The target is UPF0235 protein COA43_15245 from Robiginitomaculum sp.

Target sequence: MPISISPSVPSVPWRAVSDGVVLHLSVTPKSSKDSVGESVEGPSGCILKVKTRAIPDKGAANQAVVKLLAKWLGVPKTSIKIVSGSRSKLKTVQIAGNFEEIIKTLEMQVIAKETR

Starting nanobody, numbered sequentially along its chain: QVQLQESGGGLVQPGGSLRLSCAASGSISYIYAMGWYRQAPGKQREQVATIVGSYRTKYADSVKGRFTISRDNAKNTVYLQMNSLKPEDTAVYYCNAQSYSSSGIEGQSWGQGTQVTVSS

In silico complex, binder last:
């Protein structure tokens, strides 16, 4: 009997690449605080919600996102680049470094909160 | 390449318990998800339980409240605690792992399976 199976695992808003991690965000500018929220399923896949106080000017919002993520993950700001969506609320960032360490931090900060 | 070894299967009476283990070895960079699947004779393999990291879990409706998946990331091992076993739980149980290689390429591995039989 042929065995055909497609594993169904919960999606996450990140994936490993050879020199780091790619992370998909939905950024809400002009918020009352800078914060990293929950992961949610969006139309193009799983995204991580992020709020910034920055005005919706692409430079200010992008700098705020990089600063927030660097602090939140404990990595240098220079390791984080916006690689897609610099003029959009839907952004993709790349975080350079050891992807195993970065993903462990993401799991603890994002997924651990979901087990309540 | 990731290799998976299941253990803990066997014969148990209805209402009994078993704990399955699956240990990963080989060329492992990072296992980001593991899970348990089962196949009864003449049926398609179905998802039983999956875990991403050590926290995000998903269960088949037929096992919710009776089965618990957990993971020891330090040992690259996943467990399935099966309580209140029923005859319909009889199947070969397979471990699955989803991983990244050192170059960030996704891979998937299956174990050979362990038989669980629930019968008086």
């Amino acid at each position: 009997m042929p065995i055909s199976i497609s594993p169904s695992v919960p999606s996450v808003p990140w994936r490993a690449v050879s020199d780091g991690v790619v992370l998909h965000l939905s950024v809400t500018p002009k918020s009352s605080k800078d914060s990293v929220g929950e992961s949610v399923e969006g139309p193009s896949g799983c995204i991580l919600k992020v709020k910034t106080r920055a005005i919706p000017d692409k430079g200010a919002a992008n700098q705020a996102v990089v600063k927030l993520l660097a602090k939140w993950l404990g990595v240098p700001k220079t390791s984080i680049k916006i690689v897609s969506g610099s003029r959009s609320k839907l952004k993709t960032v790349q975080i350079a470094g050891n992807f195993e360490e970065i993903i462990k931090t993401l799991e603890m900060q994002v997924i651990a909160k979901e087990t309540r | 390449q990731v290799q998976l070894q299941e253990s803990g299967g066997g014969l148990v009476q209805p209402g009994g318990s078993l704990r399955l283990s699956c240990a990963a070895s080989g060329s492992i960079s990072y296992i980001y998800a593991m899970g348990w699947y089962r196949q009864a004779p003449g049926k398609q393999r179905e998802q039983v339980a999956t875990i991403v990291g050590s926290y995000r879990t998903k269960y088949a409706d037929s096992v919710k409240g009776r089965f618990t998946i957990s993971r020891d990331n330090a040992k690259n091992t996943v467990y399935l605690q099966m309580n209140s076993l029923k005859p319909e739980d009889t199947a070969v149980y397979y471990c699955n792992a989803q991983s990244y290689s050192s170059s960030g390429i996704e891979g998937q591995s299956w174990g050979q399976g362990t038989q669980v039989t629930v019968s008086s």

Every structure and outcome here is a model's prediction, not an experimental measurement.

What is the effect on binding of changing the nanobody's S to K at position 29 and R to T at position 56?

Prediction: Unfavourable; binding suffers. In the starting design, binder S29 in CDR1 hydrogen-bonds to target E100. Binder R56 in CDR2 lies against target P10 and I111, hydrogen-bonds to S39 and the S11 backbone, and forms a salt bridge with E114. Threonine lacks that reach and charge, a plausible cause, though the variant cannot be placed reliably. The start remains the working design.

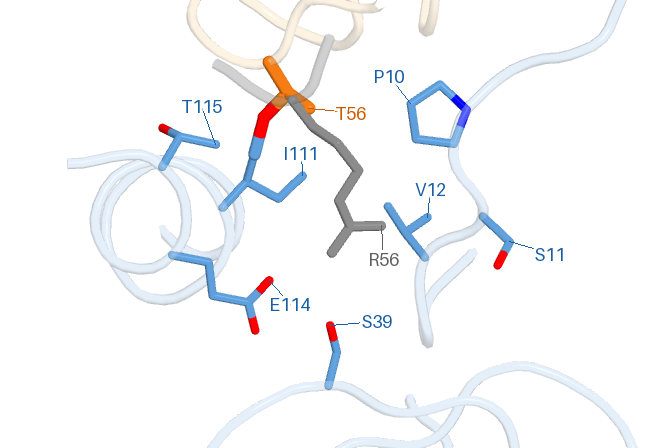
R to T at position 56, with the old side chain gray, the new one orange, and target residues including P10, S11, I111 and E114 blue. These views use one predicted model apiece and draw its polar contacts as dashes; the text follows the consensus of the predictions, so the two can differ.

Claim: with S to D at position 29 and Q to W at position 108, the nanobody binds about as well as the working design. True or false?

Prediction: False; it binds worse. Aspartate may be repelled by target E100, while tryptophan may crowd the spot where binder Q108 in CDR3 meets target P7. No dependable pose emerges to settle it, and both changes are dropped.

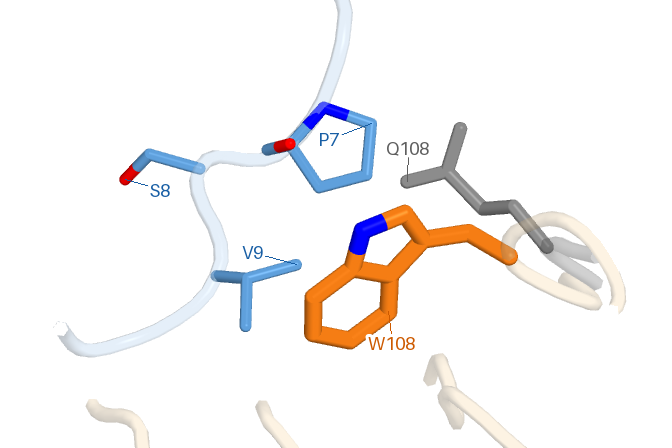
Q to W at position 108, beside target P7, S8 and V9.

Does S to Y at position 29, with N to I at position 96, raise binding?

Prediction: It doesn't; it lowers it. Binder N96 in CDR3 only grazes target P7, and a bulky ring at binder position 29 could disrupt the hydrogen bond to target E100. The variant's placement is uncertain, so either change could be responsible. Neither is kept.

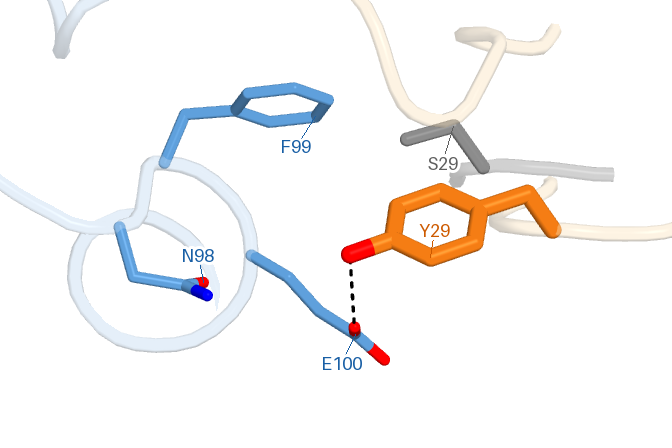
S to Y at position 29, near target N98, F99 and E100.

How does S to D at position 101 affect binding?

Prediction: Favourably; binding improves. This CDR3 residue only brushes target F99, before and after, so the contacts do not explain the gain. The working design now carries D101.

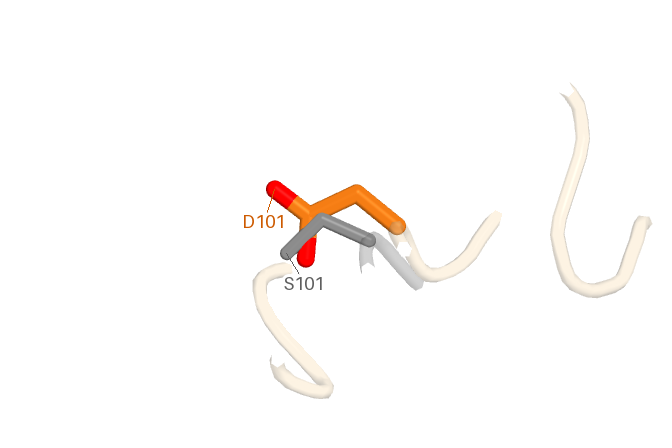
S to D at position 101, with no target residue close enough to be drawn.

True or false: a design with T to S at position 50 and Y to E at position 100 binds about as well as the working design?

Prediction: False; it binds far worse. Binder Y100 in CDR3 rests on target A16, F99 and I103 and hydrogen-bonds to the A16 backbone. A charged glutamate probably suits this nonpolar patch poorly. In CDR2, binder T50 touches target V9, and serine offers one methyl group less. The binding mode is unresolved, and the pair is discarded.

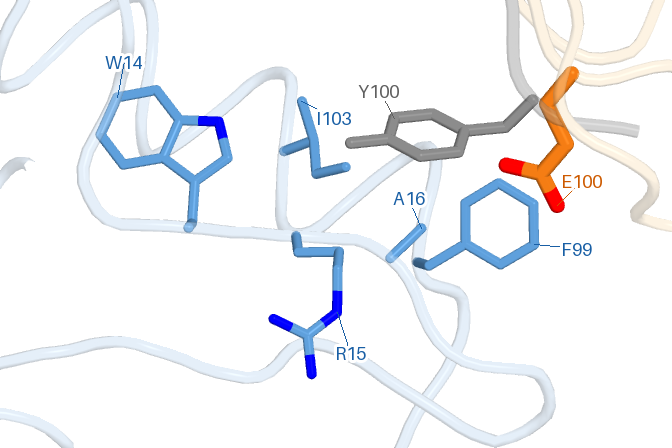
Y to E at position 100, with the variant laid onto the earlier design's pose near target A16, F99 and I103.

Do Y to R at position 32 and T to S at position 50 raise binding?

Prediction: They don't; they lower it. Binder Y32 in CDR1 has only marginal contact with target E107, and an opposite charge there brings no net benefit in this pair. Losing the ring, or trimming the side chain against target V9, may hurt, but there is no trustworthy pose to check. The working design stands.

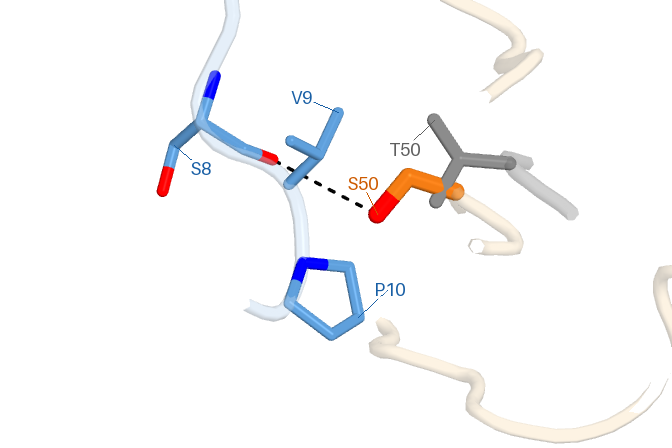
T to S at position 50, beside target S8, V9 and P10.

What happens to binding with S to D at position 29 and R to M at position 56?

Prediction: It suffers greatly. Methionine is long enough that it might still cover target P10 and I111, but it cannot replace arginine's bonds to the target's S11 backbone and E114. Aspartate again brings negative charge near target E100. Both explanations are inferences, since the variant finds no clear position. Neither change stays.

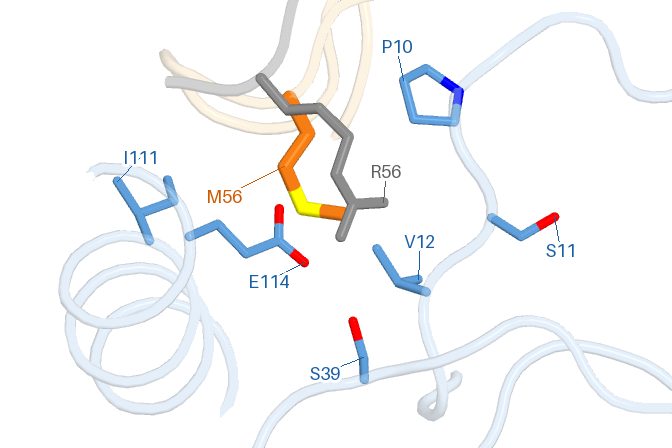
R to M at position 56, among target P10, S11, I111 and E114.

Claim: Y to F at position 55 and Q to E at position 108 leave binding about equal. True or false?

Prediction: False; the variant binds worse. Binder Y55 in CDR2 lies along target helix residues E107, I111 and A112, while binder Q108 meets target P7. Both changes nearly preserve shape, so the missing hydroxyl or the added charge may be to blame. The new contacts cannot be read with confidence, and the design is set aside.

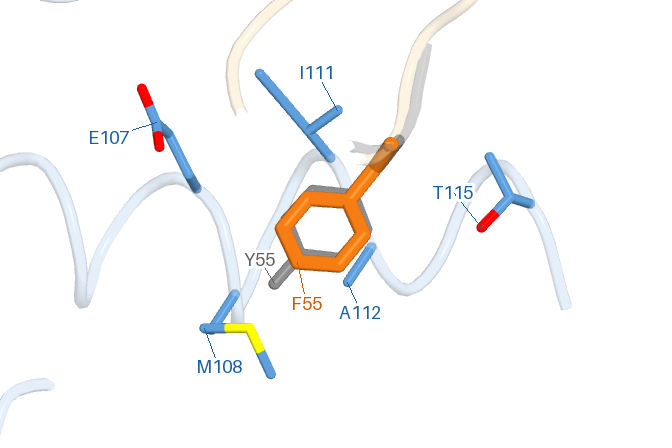
Y to F at position 55, beside target E107, I111 and A112.

Is binding raised by R to Y at position 56 together with K to L at position 58?

Prediction: No; it falls sharply. Binder K58 in CDR2 has no consistent partner here, which casts suspicion on losing arginine's salt bridge to target E114. Still, both positive charges go at once, and the resulting pose is unreliable. The working design keeps both original residues.

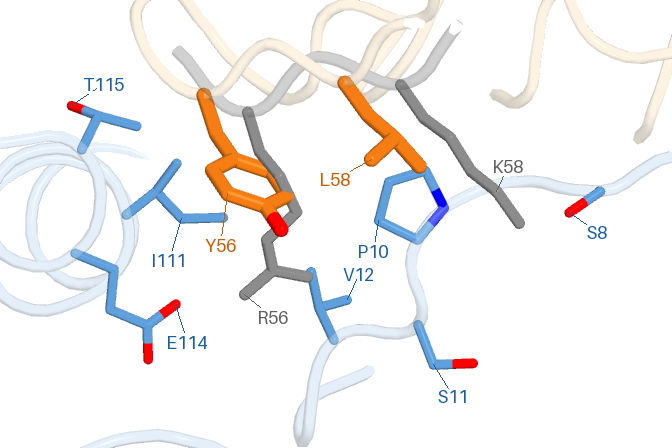
R to Y at position 56 and K to L at position 58, near target S8, P10, I111 and E114.

How would you characterise the effect of T to L at position 50 with K to R at position 58?

Prediction: Unfavourable; binding weakens. Arginine preserves the charge at binder position 58, whereas leucine adds bulk beside target V9 and removes a hydroxyl. Without a firm placement, the contacts leave this loss unexplained. Neither change is adopted.

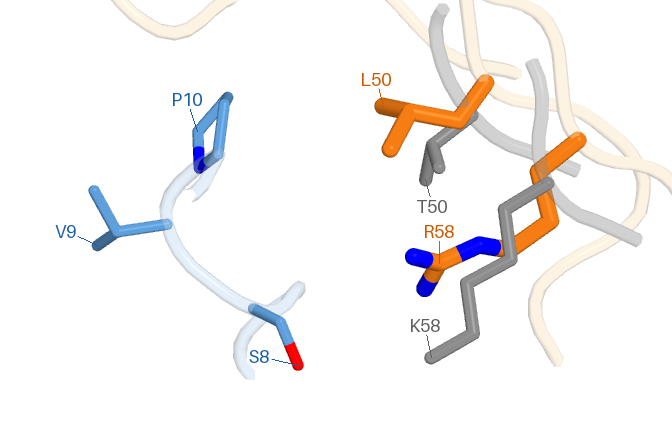
T to L at position 50 and K to R at position 58, near target S8, V9 and P10.

True or false: the variant with R to I at position 56 and Q to F at position 98 binds about as well as the working design?

Prediction: False; it binds worse. Binder Q98 in CDR3 sits against target V9, where a ring may be too large, and isoleucine cannot pair with target E114. This design also lacks a convincing pose and is dropped. Each replacement of binder R56 has accompanied a loss, though always alongside another change.

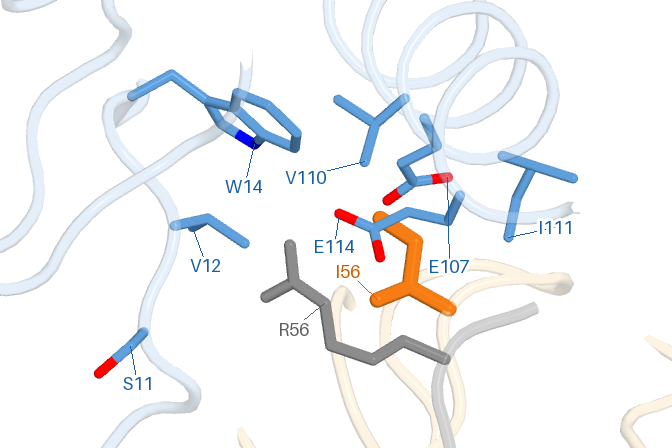
R to I at position 56, near target S11, V12, I111 and E114.

Does Y to F at position 30, with S to R at position 102, raise binding?

Prediction: It doesn't; binding is about flat. Binder F30 in CDR1 keeps the ring's contacts with target E100, I103 and K104 but gives up those with E107, including a hydrogen bond, suggesting that the hydroxyl is dispensable. Binder position 102 in CDR3 skims target F99 either way. Elsewhere, binder R56 gains a hydrogen bond to target S39, while binder R45 and Q98 lose touch with target I5 and V9, respectively. The working design is unchanged.

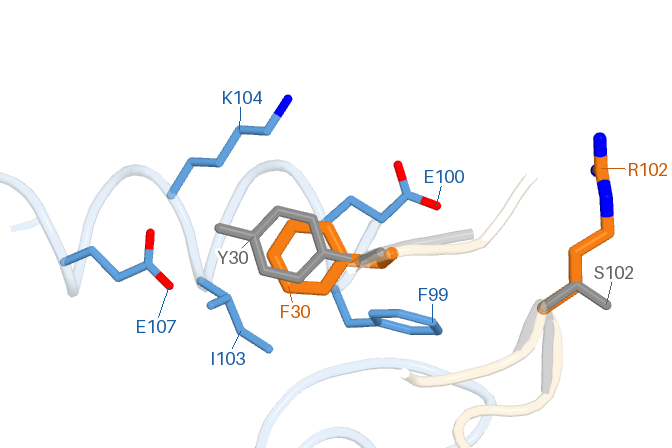
Y to F at position 30 and S to R at position 102, near target F99, E100, I103, K104 and E107.

What do Y to F at position 30 and G to A at position 104 do to binding?

Prediction: They improve it. Binder G104 in CDR3 hardly reaches target A16, V17 and F99, whereas alanine settles against them. Binder F30 behaves as before, and the bond from binder R56 to target S39 appears again. Because F30 also occurs in the preceding neutral pair, the likelier source of the gain is alanine's methyl filling a small nonpolar gap, although it is not tested alone. Both changes join the working design.

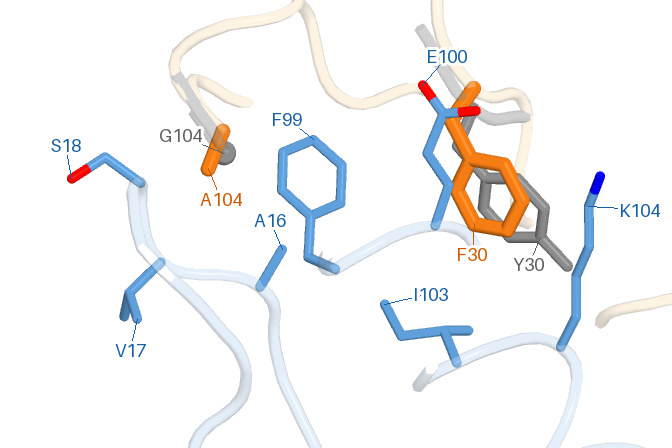
Y to F at position 30 and G to A at position 104, with target A16, V17, F99, I103 and K104.

Claim: a design adding V to L at position 52 and S to K at position 102 binds about as well as the working design. True or false?

Prediction: False; it binds better. In CDR2, binder V52 touches target V9 and P10, while the longer leucine reaches target V12 and I111 instead. Spanning nonpolar residues of the target's loop and helix may be what helps. Binder K102, like the serine, only grazes target F99, but its contribution cannot be excluded. Both are carried forward.

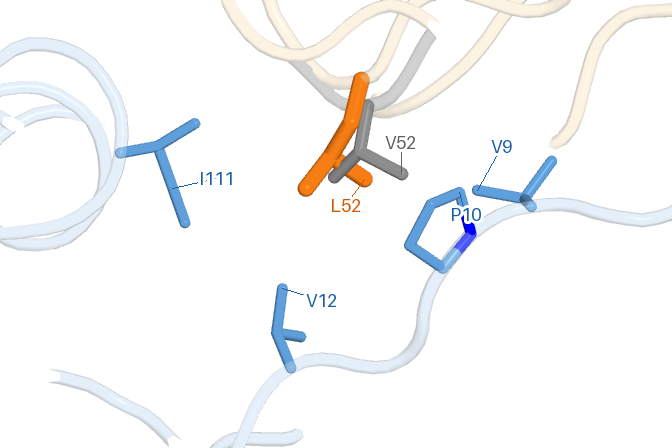
V to L at position 52, among target V9, P10, V12 and I111.

Do T to W at position 50 and S to R at position 103 raise binding?

Prediction: They don't; binding stays about level. Binder T50 now only brushes target S8 and P10, and tryptophan finds no lasting contact. Binder position 103 in CDR3 remains at the fringe of target S18, and binder A33 loses contact with target V9. The extra bulk appears to buy nothing, and neither change is retained.

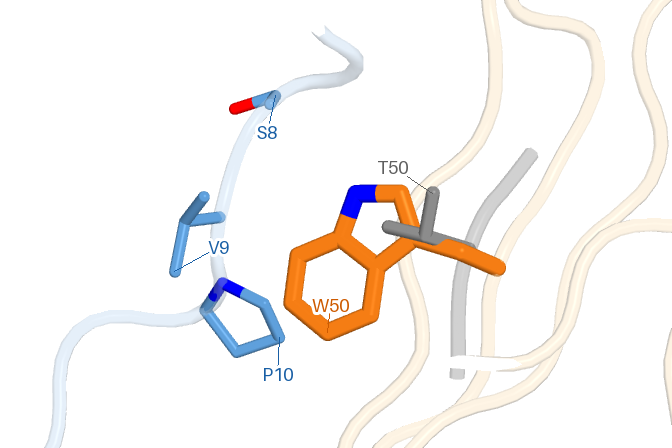
T to W at position 50, near target S8, V9 and P10.

How does binding respond to S to R at position 29 and Y to H at position 100?

Prediction: Very unfavourably; it suffers greatly. Binder S29 by now scarcely meets target E100, whereas binder Y100 still covers target A16, F99 and I103. Histidine is smaller and more polar, so it probably fills that patch less well and may miss the target's A16 backbone. No secure pose confirms this, and the pair is dropped.

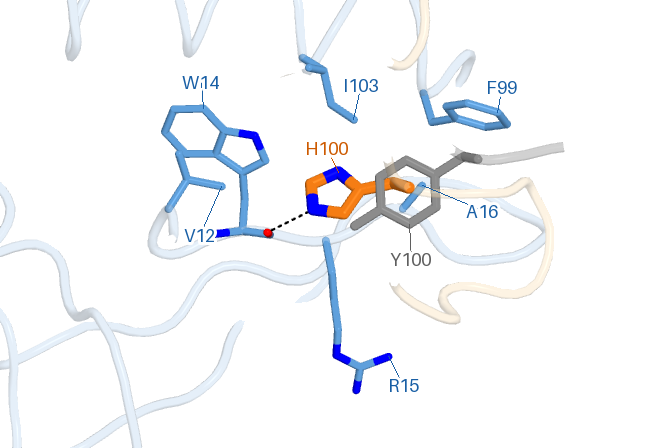
Y to H at position 100, near target R15, A16, F99 and I103.

True or false: Y to V at position 100 leaves binding about equal to that of the working design?

Prediction: False; the variant binds far worse. Valine still touches target A16 and F99 but loses I103 and the hydrogen bond to the A16 backbone. The pose shifts: binder T50 picks up target P10, while binder A33, R45 and L52 part from target V9, I5 and I111, respectively. This lone change isolates the position and suggests that nonpolar character is not enough without tyrosine's reach or hydroxyl. Binder Y100 stays.

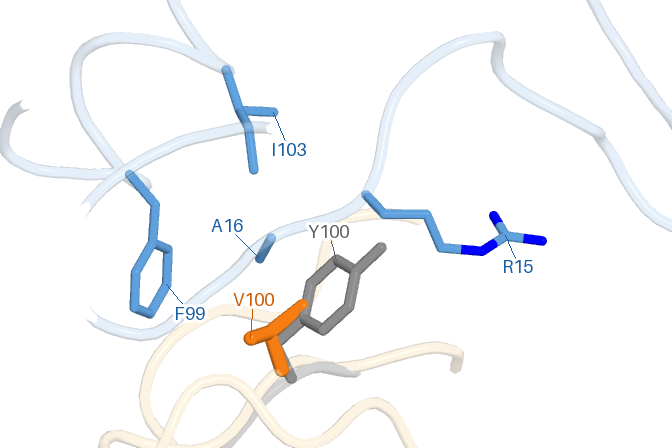
Y to V at position 100, beside target R15, A16, F99 and I103.

The best design overall carries Y to F at position 30, V to L at position 52, S to D at position 101, S to K at position 102 and G to A at position 104. It is predicted to bind far better than the start, with moderate confidence in the modelled interface.

Final sequence: QVQLQESGGGLVQPGGSLRLSCAASGSISFIYAMGWYRQAPGKQREQVATILGSYRTKYADSVKGRFTISRDNAKNTVYLQMNSLKPEDTAVYYCNAQSYDKSAIEGQSWGQGTQVTVSS

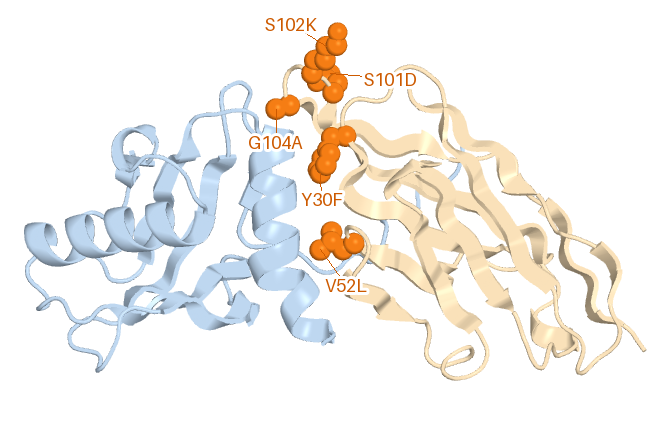
The whole final complex, with the target pale blue, the binder pale orange, and side chains that differ from the start as orange spheres.

What, then, does this target want from a binder? In CDR3, the predictions favour tyrosine at position 100, covering target A16, F99 and I103 while bonding to the A16 backbone. They also favour aspartate at binder position 101, for reasons the contacts do not reveal. On the evidence of paired changes, they favour a small nonpolar alanine at binder position 104, leucine at 52 between target V12 and I111, and a long, positive arginine at 56 reaching target S11 and E114.

Aromatic rings at binder positions 30 and 55 cover the target helix, with phenylalanine apparently sufficient at 30 and tyrosine the safer choice at 55. Binder A33, Y37, R45, Q47, K58, Q98 and Q108 line the target loop from I5 to P10.

The predictions argue most strongly against shortening binder Y100 or replacing R56. Designs that alter binder S29 or Q108 also fare worse, though neither is changed alone, and no design that alters T50 brings a gain.